Scientist: This site on a bacterial DUF1059 domain-containing protein poses a mixed problem: a strand offers backbone hydrogen bonds, while the helix beside it mingles small hydrophobic residues with polar ones. How does a binder satisfy both?

The target is: MGRKYVDCRDYPSDTNCTVALSADSEDELLEAAVQHAVAVHQHQDTPELRAQLKTMFKDGAPPA

The starting minibinder, 81 residues long, is: HSMEAPVTNPAGNRVEATVRKEDGKIRVIITVNGRVVADVIVDTEDEATRIGERVAAGLPEDMRELFLTTFKIINRIVAAN

Modelled complex:
Amino acid sequence: MGRKYVDCRDYPSDTNCTVALSADSEDELLEAAVQHAVAVHQHQDTPELRAQLKTMFKDGAPPA
Amino acid sequence: HSMEAPVTNPAGNRVEATVRKEDGKIRVIITVNGRVVADVIVDTEDEATRIGERVAAGLPEDMRELFLTTFKIINRIVAAN
């Protein structure tokens, strides 16, 4: 299981979110991404949100 | 297990937090524009949160809440594992 990341800059938003998250575990990365989306972007924790977030995971580290 | 959370602003500032579980303790490493401003090992999630709060207070205003909210999230997840 390699290191993965998700980057707010890759997702359309009405906010100026520049946060990226990376982790060694997809489970940890998903939980962080969900909590971030709920707290910062006012999304709801739903199976649909979780599935969408997983499609955004990329290998390695987020670009600078 | 470790997690990283880089945050940037339009002025080009970059704050990165790395939180990692080490021997049952929490290691917190925070850099601002590539310079290490914290590298400590603490026993509890609350102690790690106080590190993040101290760093956030020194950040440009447009980054503080975003950084701190994100830091608390990764801190809680790492502390729970």
């Amino acid at each position: 299981m390699g290191r993965k990341y998700v980057d707010c800059r890759d997702y359309p938003s009405d906010t100026n979110c520049t946060v990226a998250l990376s982790a060694d575990s997809e489970d940890e990365l998903l939980e962080a991404a969900v909590q971030h989306a709920v707290a910062v972007h006012q999304h709801q924790d739903t199976p649909e949100l979780r599935a969408q977030l997983k499609t955004m995971f990329k290998d390695g580290a987020p670009p600078a | 297990h470790s997690m990283e959370a880089p945050v940037t602003n339009p002025a080009g500032n970059r704050v990165e937090a790395t939180v990692r579980k080490e021997d049952g303790k929490i290691r917190v490493i925070i850099t601002v524009n590539g310079r290490v401003v914290a590298d400590v090992i603490v026993d509890t999630e609350d102690e790690a949160t106080r590190i993040g709060e101290r760093v956030a207070a020194g950040l440009p205003e447009d980054m503080r809440e975003l950084f701190l909210t994100t830091f608390k999230i990764i801190n809680r997840i790492v502390a729970a594992n």

Colleague: The binder pairs its first strand with target Ala20 and Ser22, and lays its second helix along the target helix from Glu28 to Val40. All structures and outcomes here are computed predictions, unconfirmed by experiment.

Scientist: What does p.Pro6Tyr do in that first binder strand?

Colleague: It is expected to enhance affinity, and becomes the working design. Tyrosine keeps proline's backbone hydrogen bond and packing with target Ala20, reaches Leu21 and Pro62, and hydrogen-bonds to Ser22. Binder Ser2 gains a bond to target Asp24, while binder Val7 leaves target Val19. The large ring probably covers surface that proline cannot reach.

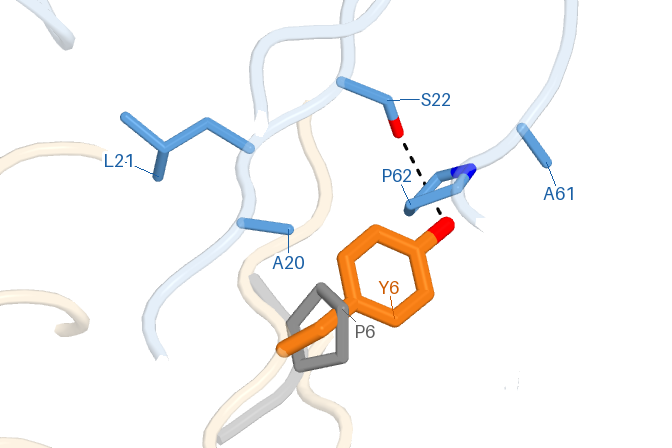
The p.Pro6Tyr site with target Ala20, Leu21, Ser22 and Pro62, showing the old side chain in gray, the new in orange and target residues in blue. Here and below, any dashes link polar atoms that lie close in one sampled model; the text goes by what most predictions agree on, which may be fewer bonds.

Scientist: And p.Thr70Asn, in the second helix?

Colleague: That is predicted to boost binding, so it is kept. Threonine only grazes the target, whereas asparagine rests against target Val19 and hydrogen-bonds to His36. Its amide seems to have the reach this polar partner needs.

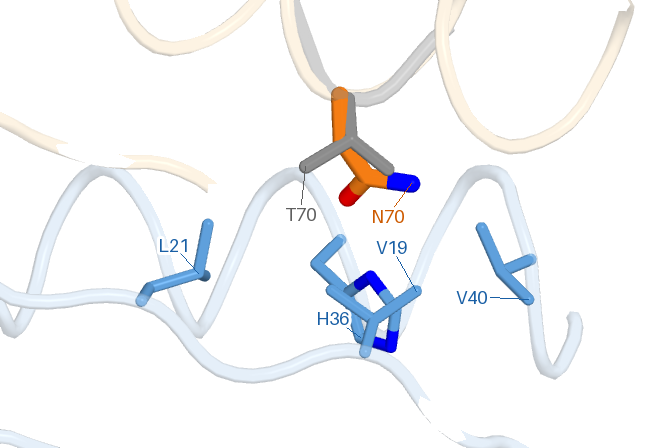
Mutation p.Thr70Asn beside target Val19, Leu21, His36 and Val40.

Scientist: Back in the strand, what about p.Met3Ser?

Colleague: It is expected to reduce affinity, and methionine stays. Methionine lies against target Ala23 and Glu28, while serine hardly reaches the surface, presumably leaving that space unfilled.

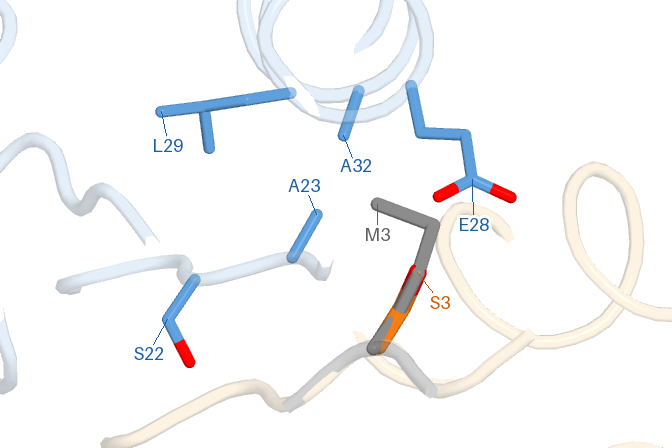
Mutation p.Met3Ser with target Ala23, Glu28, Leu29 and Ala32.

Scientist: How does p.His1Arg fare at the N-terminus?

Colleague: Predicted binding is about the same, so the working design stands. Histidine's hydrogen bond and packing with target Glu28 give way to a backbone-mediated bond with Asp24, possibly an even trade.

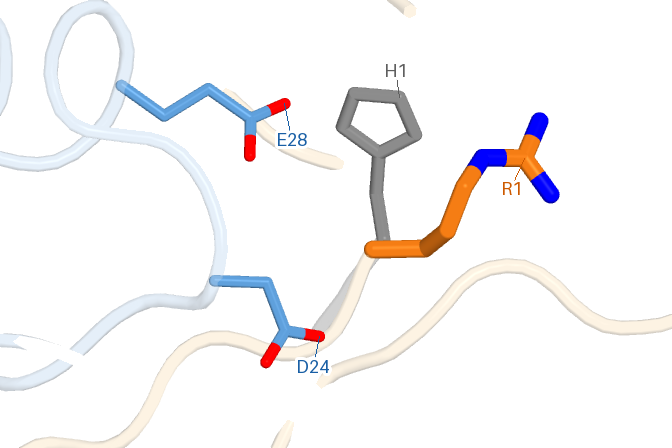
Mutation p.His1Arg near target Asp24 and Glu28.

Scientist: What happens with p.Tyr6Ile?

Colleague: This design is predicted to diminish binding and is set aside. Isoleucine retains the backbone bond to target Ala20 and contact with Pro62, but loses the packing against Ala20, Leu21 and Ser22, and the Ser22 hydrogen bond. A new bond from binder Ser2 to target Arg3 apparently cannot compensate.

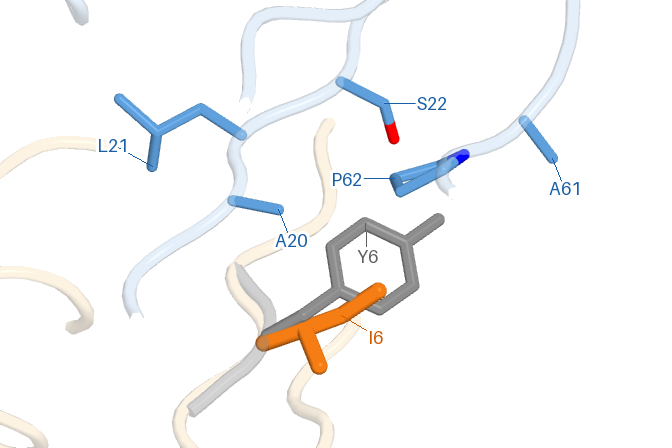
Mutation p.Tyr6Ile among target Ala20, Leu21, Ser22 and Pro62.

Scientist: And an acid there, p.Tyr6Glu?

Colleague: It too is expected to reduce affinity, so tyrosine remains. Only the backbone bond to target Ala20 survives at this position, and binder Ser2 and Glu4 lose bonds to target Asp24 and Ser22, respectively. Strand pairing alone seems a poor substitute for side-chain coverage.

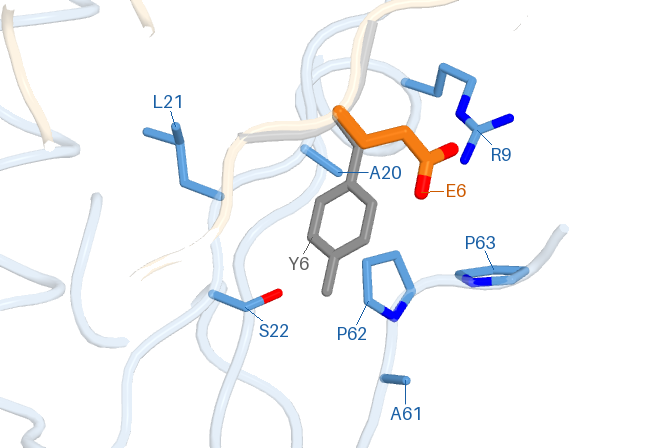
Mutation p.Tyr6Glu with target Arg9, Ala20, Ser22 and Pro62.

Scientist: What does p.Ile74Asp do in the second helix?

Colleague: Diminished binding is predicted, and it is dropped. Isoleucine just brushes target Leu21, and aspartate just brushes Ala32, so contacts explain little. Partly burying a charge, or unsettling the binder's helix, could be the cost.

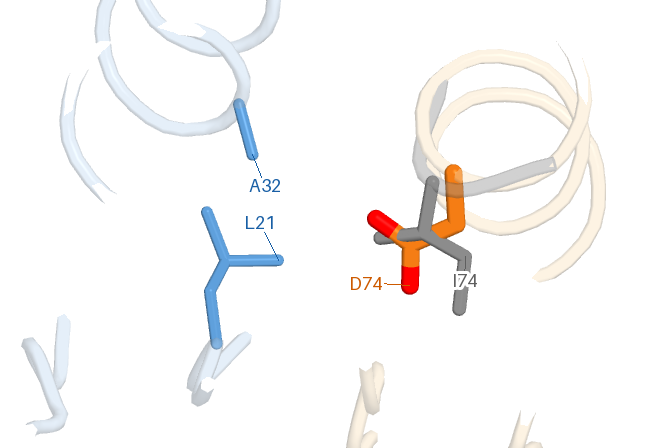
Mutation p.Ile74Asp near target Leu21 and Ala32.

Scientist: How about p.Ser2Trp, where the first strand begins?

Colleague: That is expected to reduce affinity and is not kept. Tryptophan leans on target Arg3, but the backbone-to-backbone pairing with Asp24 goes. Binder Tyr6 also loses its contact with target Leu21 and its bond to Ser22, suggesting that the bulk shifts the strand.

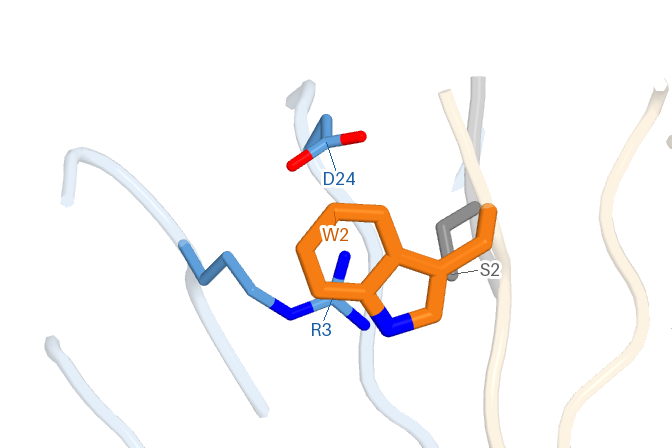
Mutation p.Ser2Trp beside target Arg3 and Asp24.

Scientist: And p.His1Ser, next door?

Colleague: It is predicted to boost binding and joins the working design. Serine keeps the hydrogen bond to target Glu28 without histidine's packing. Binder Met3 gains contact with target Ala32, although binder Ser2 loses its backbone bonds to target Arg3 and Asp24. A smaller terminus may let methionine settle, but these mixed changes leave the cause uncertain.

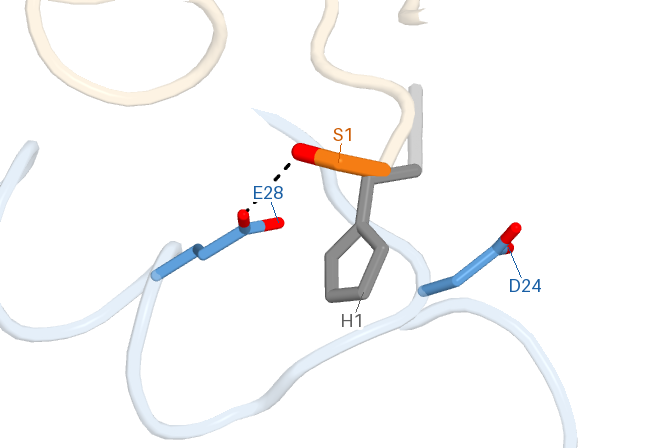
Mutation p.His1Ser with target Asp24 and Glu28.

Scientist: What comes of p.Ile73Ser in the second helix?

Colleague: Reduced affinity is expected, so isoleucine stays. It spans target Ala32, Gln35 and His36, whereas serine engages only Gln35, and binder Met3 loses target Ala32 as well. Serine's new hydrogen bond to Gln35 probably cannot repay the lost nonpolar contact.

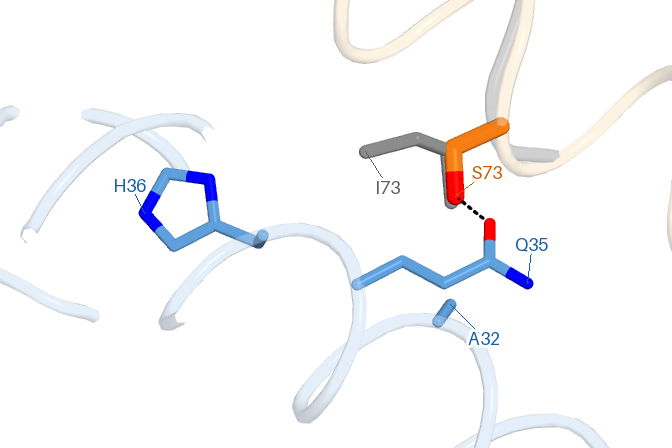
Mutation p.Ile73Ser facing target Ala32, Gln35 and His36.

Scientist: What about reversing a strand charge with p.Glu4Arg?

Colleague: Expected affinity hardly moves, and glutamate is retained. The salt bridge to target Arg3 and the side-chain bond to Ser22 disappear, but backbone pairing with Ser22 persists, and binder Tyr6 gains packing there. The backbone may matter more than the charge at this position.

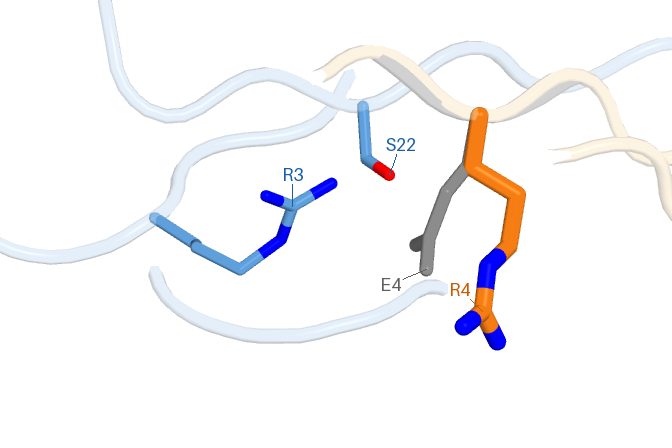
Mutation p.Glu4Arg beside target Arg3 and Ser22.

Scientist: How does p.Ser2Asp+p.Ile77Val do, changing strand and helix together?

Colleague: The pair is expected to enhance affinity, and both are carried forward. Where serine has little contact, aspartate forms a salt bridge and a backbone-mediated bond with target Arg3, and restores backbone pairing with Asp24 despite their like charges. Valine touches target Glu28, Glu31 and Ala32, as isoleucine does. Binder Met3 and Asn81 gain packing with target Leu29 and Glu28, respectively. The salt bridge is a plausible contributor, but neither mutation is assessed alone.

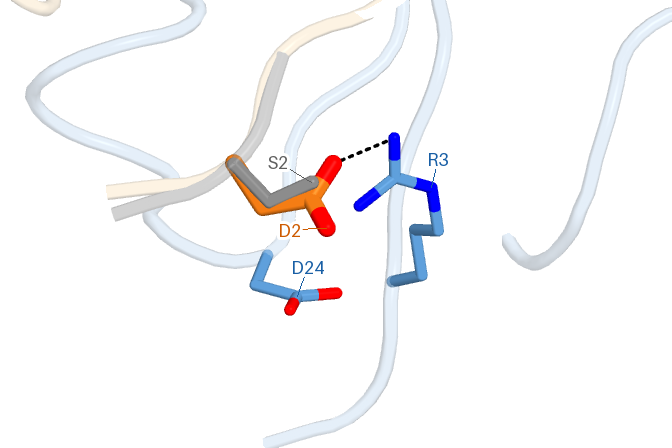
Mutation p.Ser2Asp with target Arg3 and Asp24.

Scientist: And a shorter acid in the strand, p.Glu4Asp?

Colleague: Binding is predicted to stay level, leaving the working design as it is. Aspartate loses packing against target Arg3 but preserves the salt bridge and the bonds to Ser22, so the extra length seems dispensable.

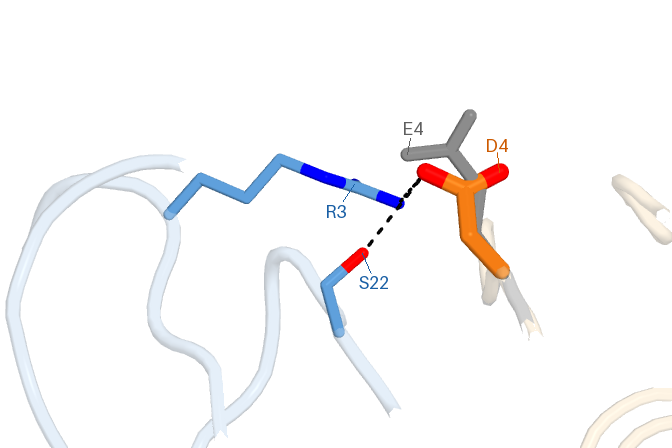
Mutation p.Glu4Asp near target Arg3 and Ser22.

Scientist: Farther along that strand, what does p.Thr8Ile do?

Colleague: It is predicted to diminish binding and is discarded. Both residues make a backbone-mediated hydrogen bond with target Thr18, so the contacts do not explain the difference.

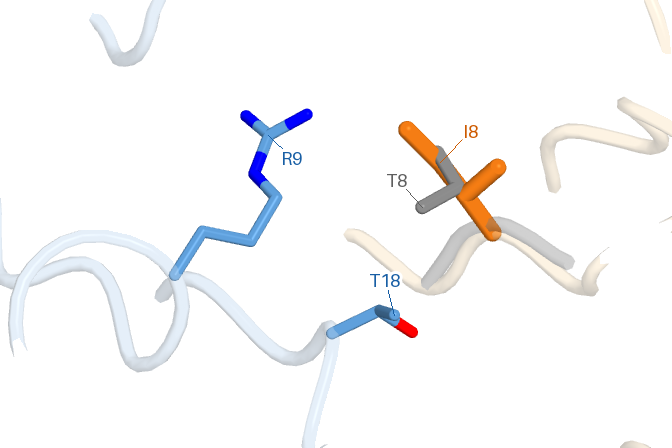
Mutation p.Thr8Ile beside target Arg9 and Thr18.

Scientist: And p.Thr8Ser?

Colleague: Little change in affinity is expected, and threonine stays. The bond to target Thr18 again persists. Serine shares threonine's hydroxyl and isoleucine lacks it, hinting that a small polar residue suits this spot.

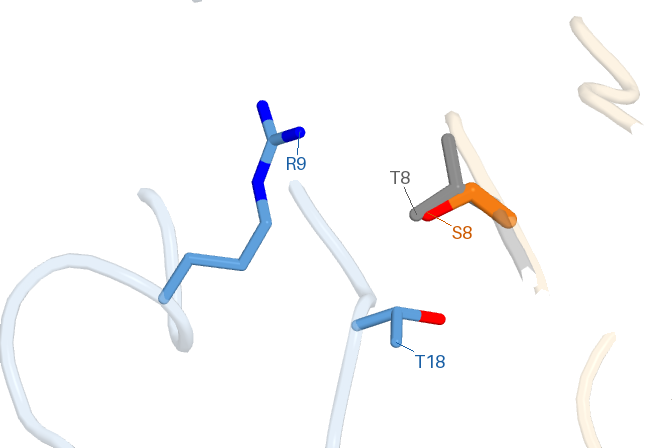
Mutation p.Thr8Ser beside target Arg9 and Thr18.

Scientist: What about the combination p.Tyr6Arg+p.Thr8Ser?

Colleague: Its predicted binding roughly matches the working design, so neither mutation is adopted. Arginine keeps the backbone bond to target Ala20 and contact with Pro62. It trades Ala20 packing and the Ser22 bond for a salt bridge to target Asp7 and a bond to the Pro63 backbone, while approaching the like-charged Arg9. Binder Ser8 still bonds to target Thr18. Since p.Thr8Ser alone is neutral, arginine appears to stand in for tyrosine through different partners.

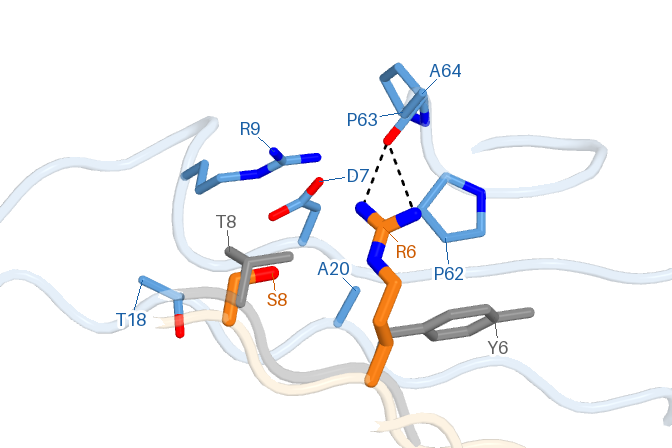
Mutations p.Tyr6Arg+p.Thr8Ser with target Asp7, Arg9, Thr18, Ala20, Pro62 and Pro63.

Scientist: How does p.Arg76Tyr fare in the second helix?

Colleague: It is expected to leave affinity much the same, and arginine remains. Tyrosine rests against target Gln35, which arginine only skims, but that contact seems to add little.

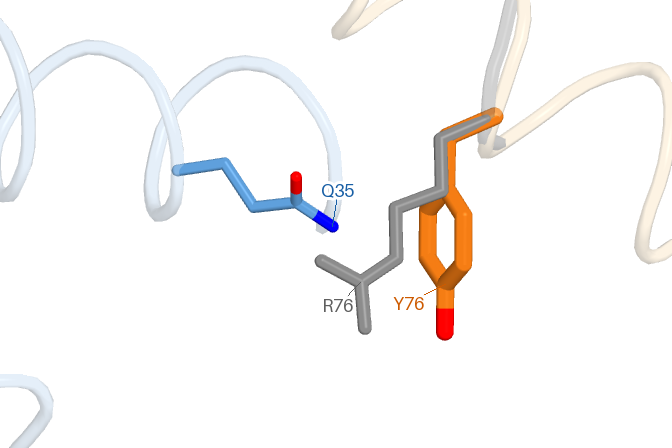
Mutation p.Arg76Tyr next to target Gln35.

Scientist: Which design ranks highest overall?

Colleague: The one carrying p.His1Ser+p.Ser2Asp+p.Pro6Tyr+p.Thr70Asn+p.Ile77Val. It is predicted to bind far better than the start, with a confidently modelled interface.

Its sequence is: SDMEAYVTNPAGNRVEATVRKEDGKIRVIITVNGRVVADVIVDTEDEATRIGERVAAGLPEDMRELFLTNFKIINRVVAAN

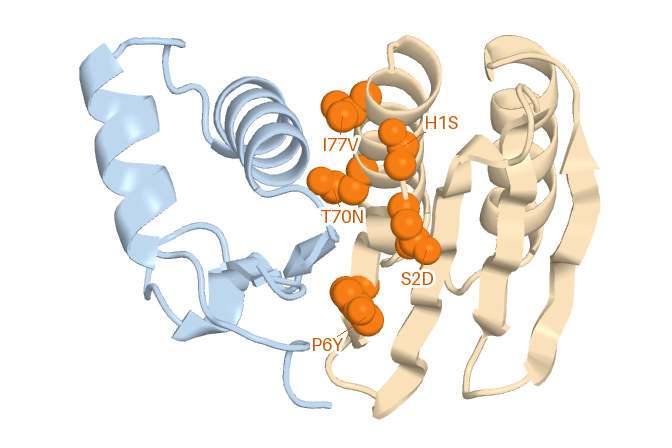
The whole final complex, with the target pale blue, the binder pale orange and side chains that differ from the start as orange spheres.

Scientist: So what does this target want from a binder?

Colleague: The predictions favor a strand paired with target Ala20, Ser22 and Asp24, supported by side chains that reach across the surface. On the binder, that means methionine at position 3 and a long residue with a polar tip at 6, either tyrosine or apparently arginine. Small hydroxyl-bearing residues suit 1 and 8. Aspartate at 2, facing target Arg3, is favored together with valine at 77.

Along the binder's helix, they favor hydrophobic residues at 73 and 77 around target Ala32, and asparagine at 70 to bond with target His36. Binder Leu66 covers target Val19 and Val40, though it is never varied. Binder positions 4 and 76 tolerate the alternatives tried. The predictions argue against shrinking 3 or 73 to serine, tryptophan at 2, isoleucine at 6 or 8, and the acids tried at 6 and 74.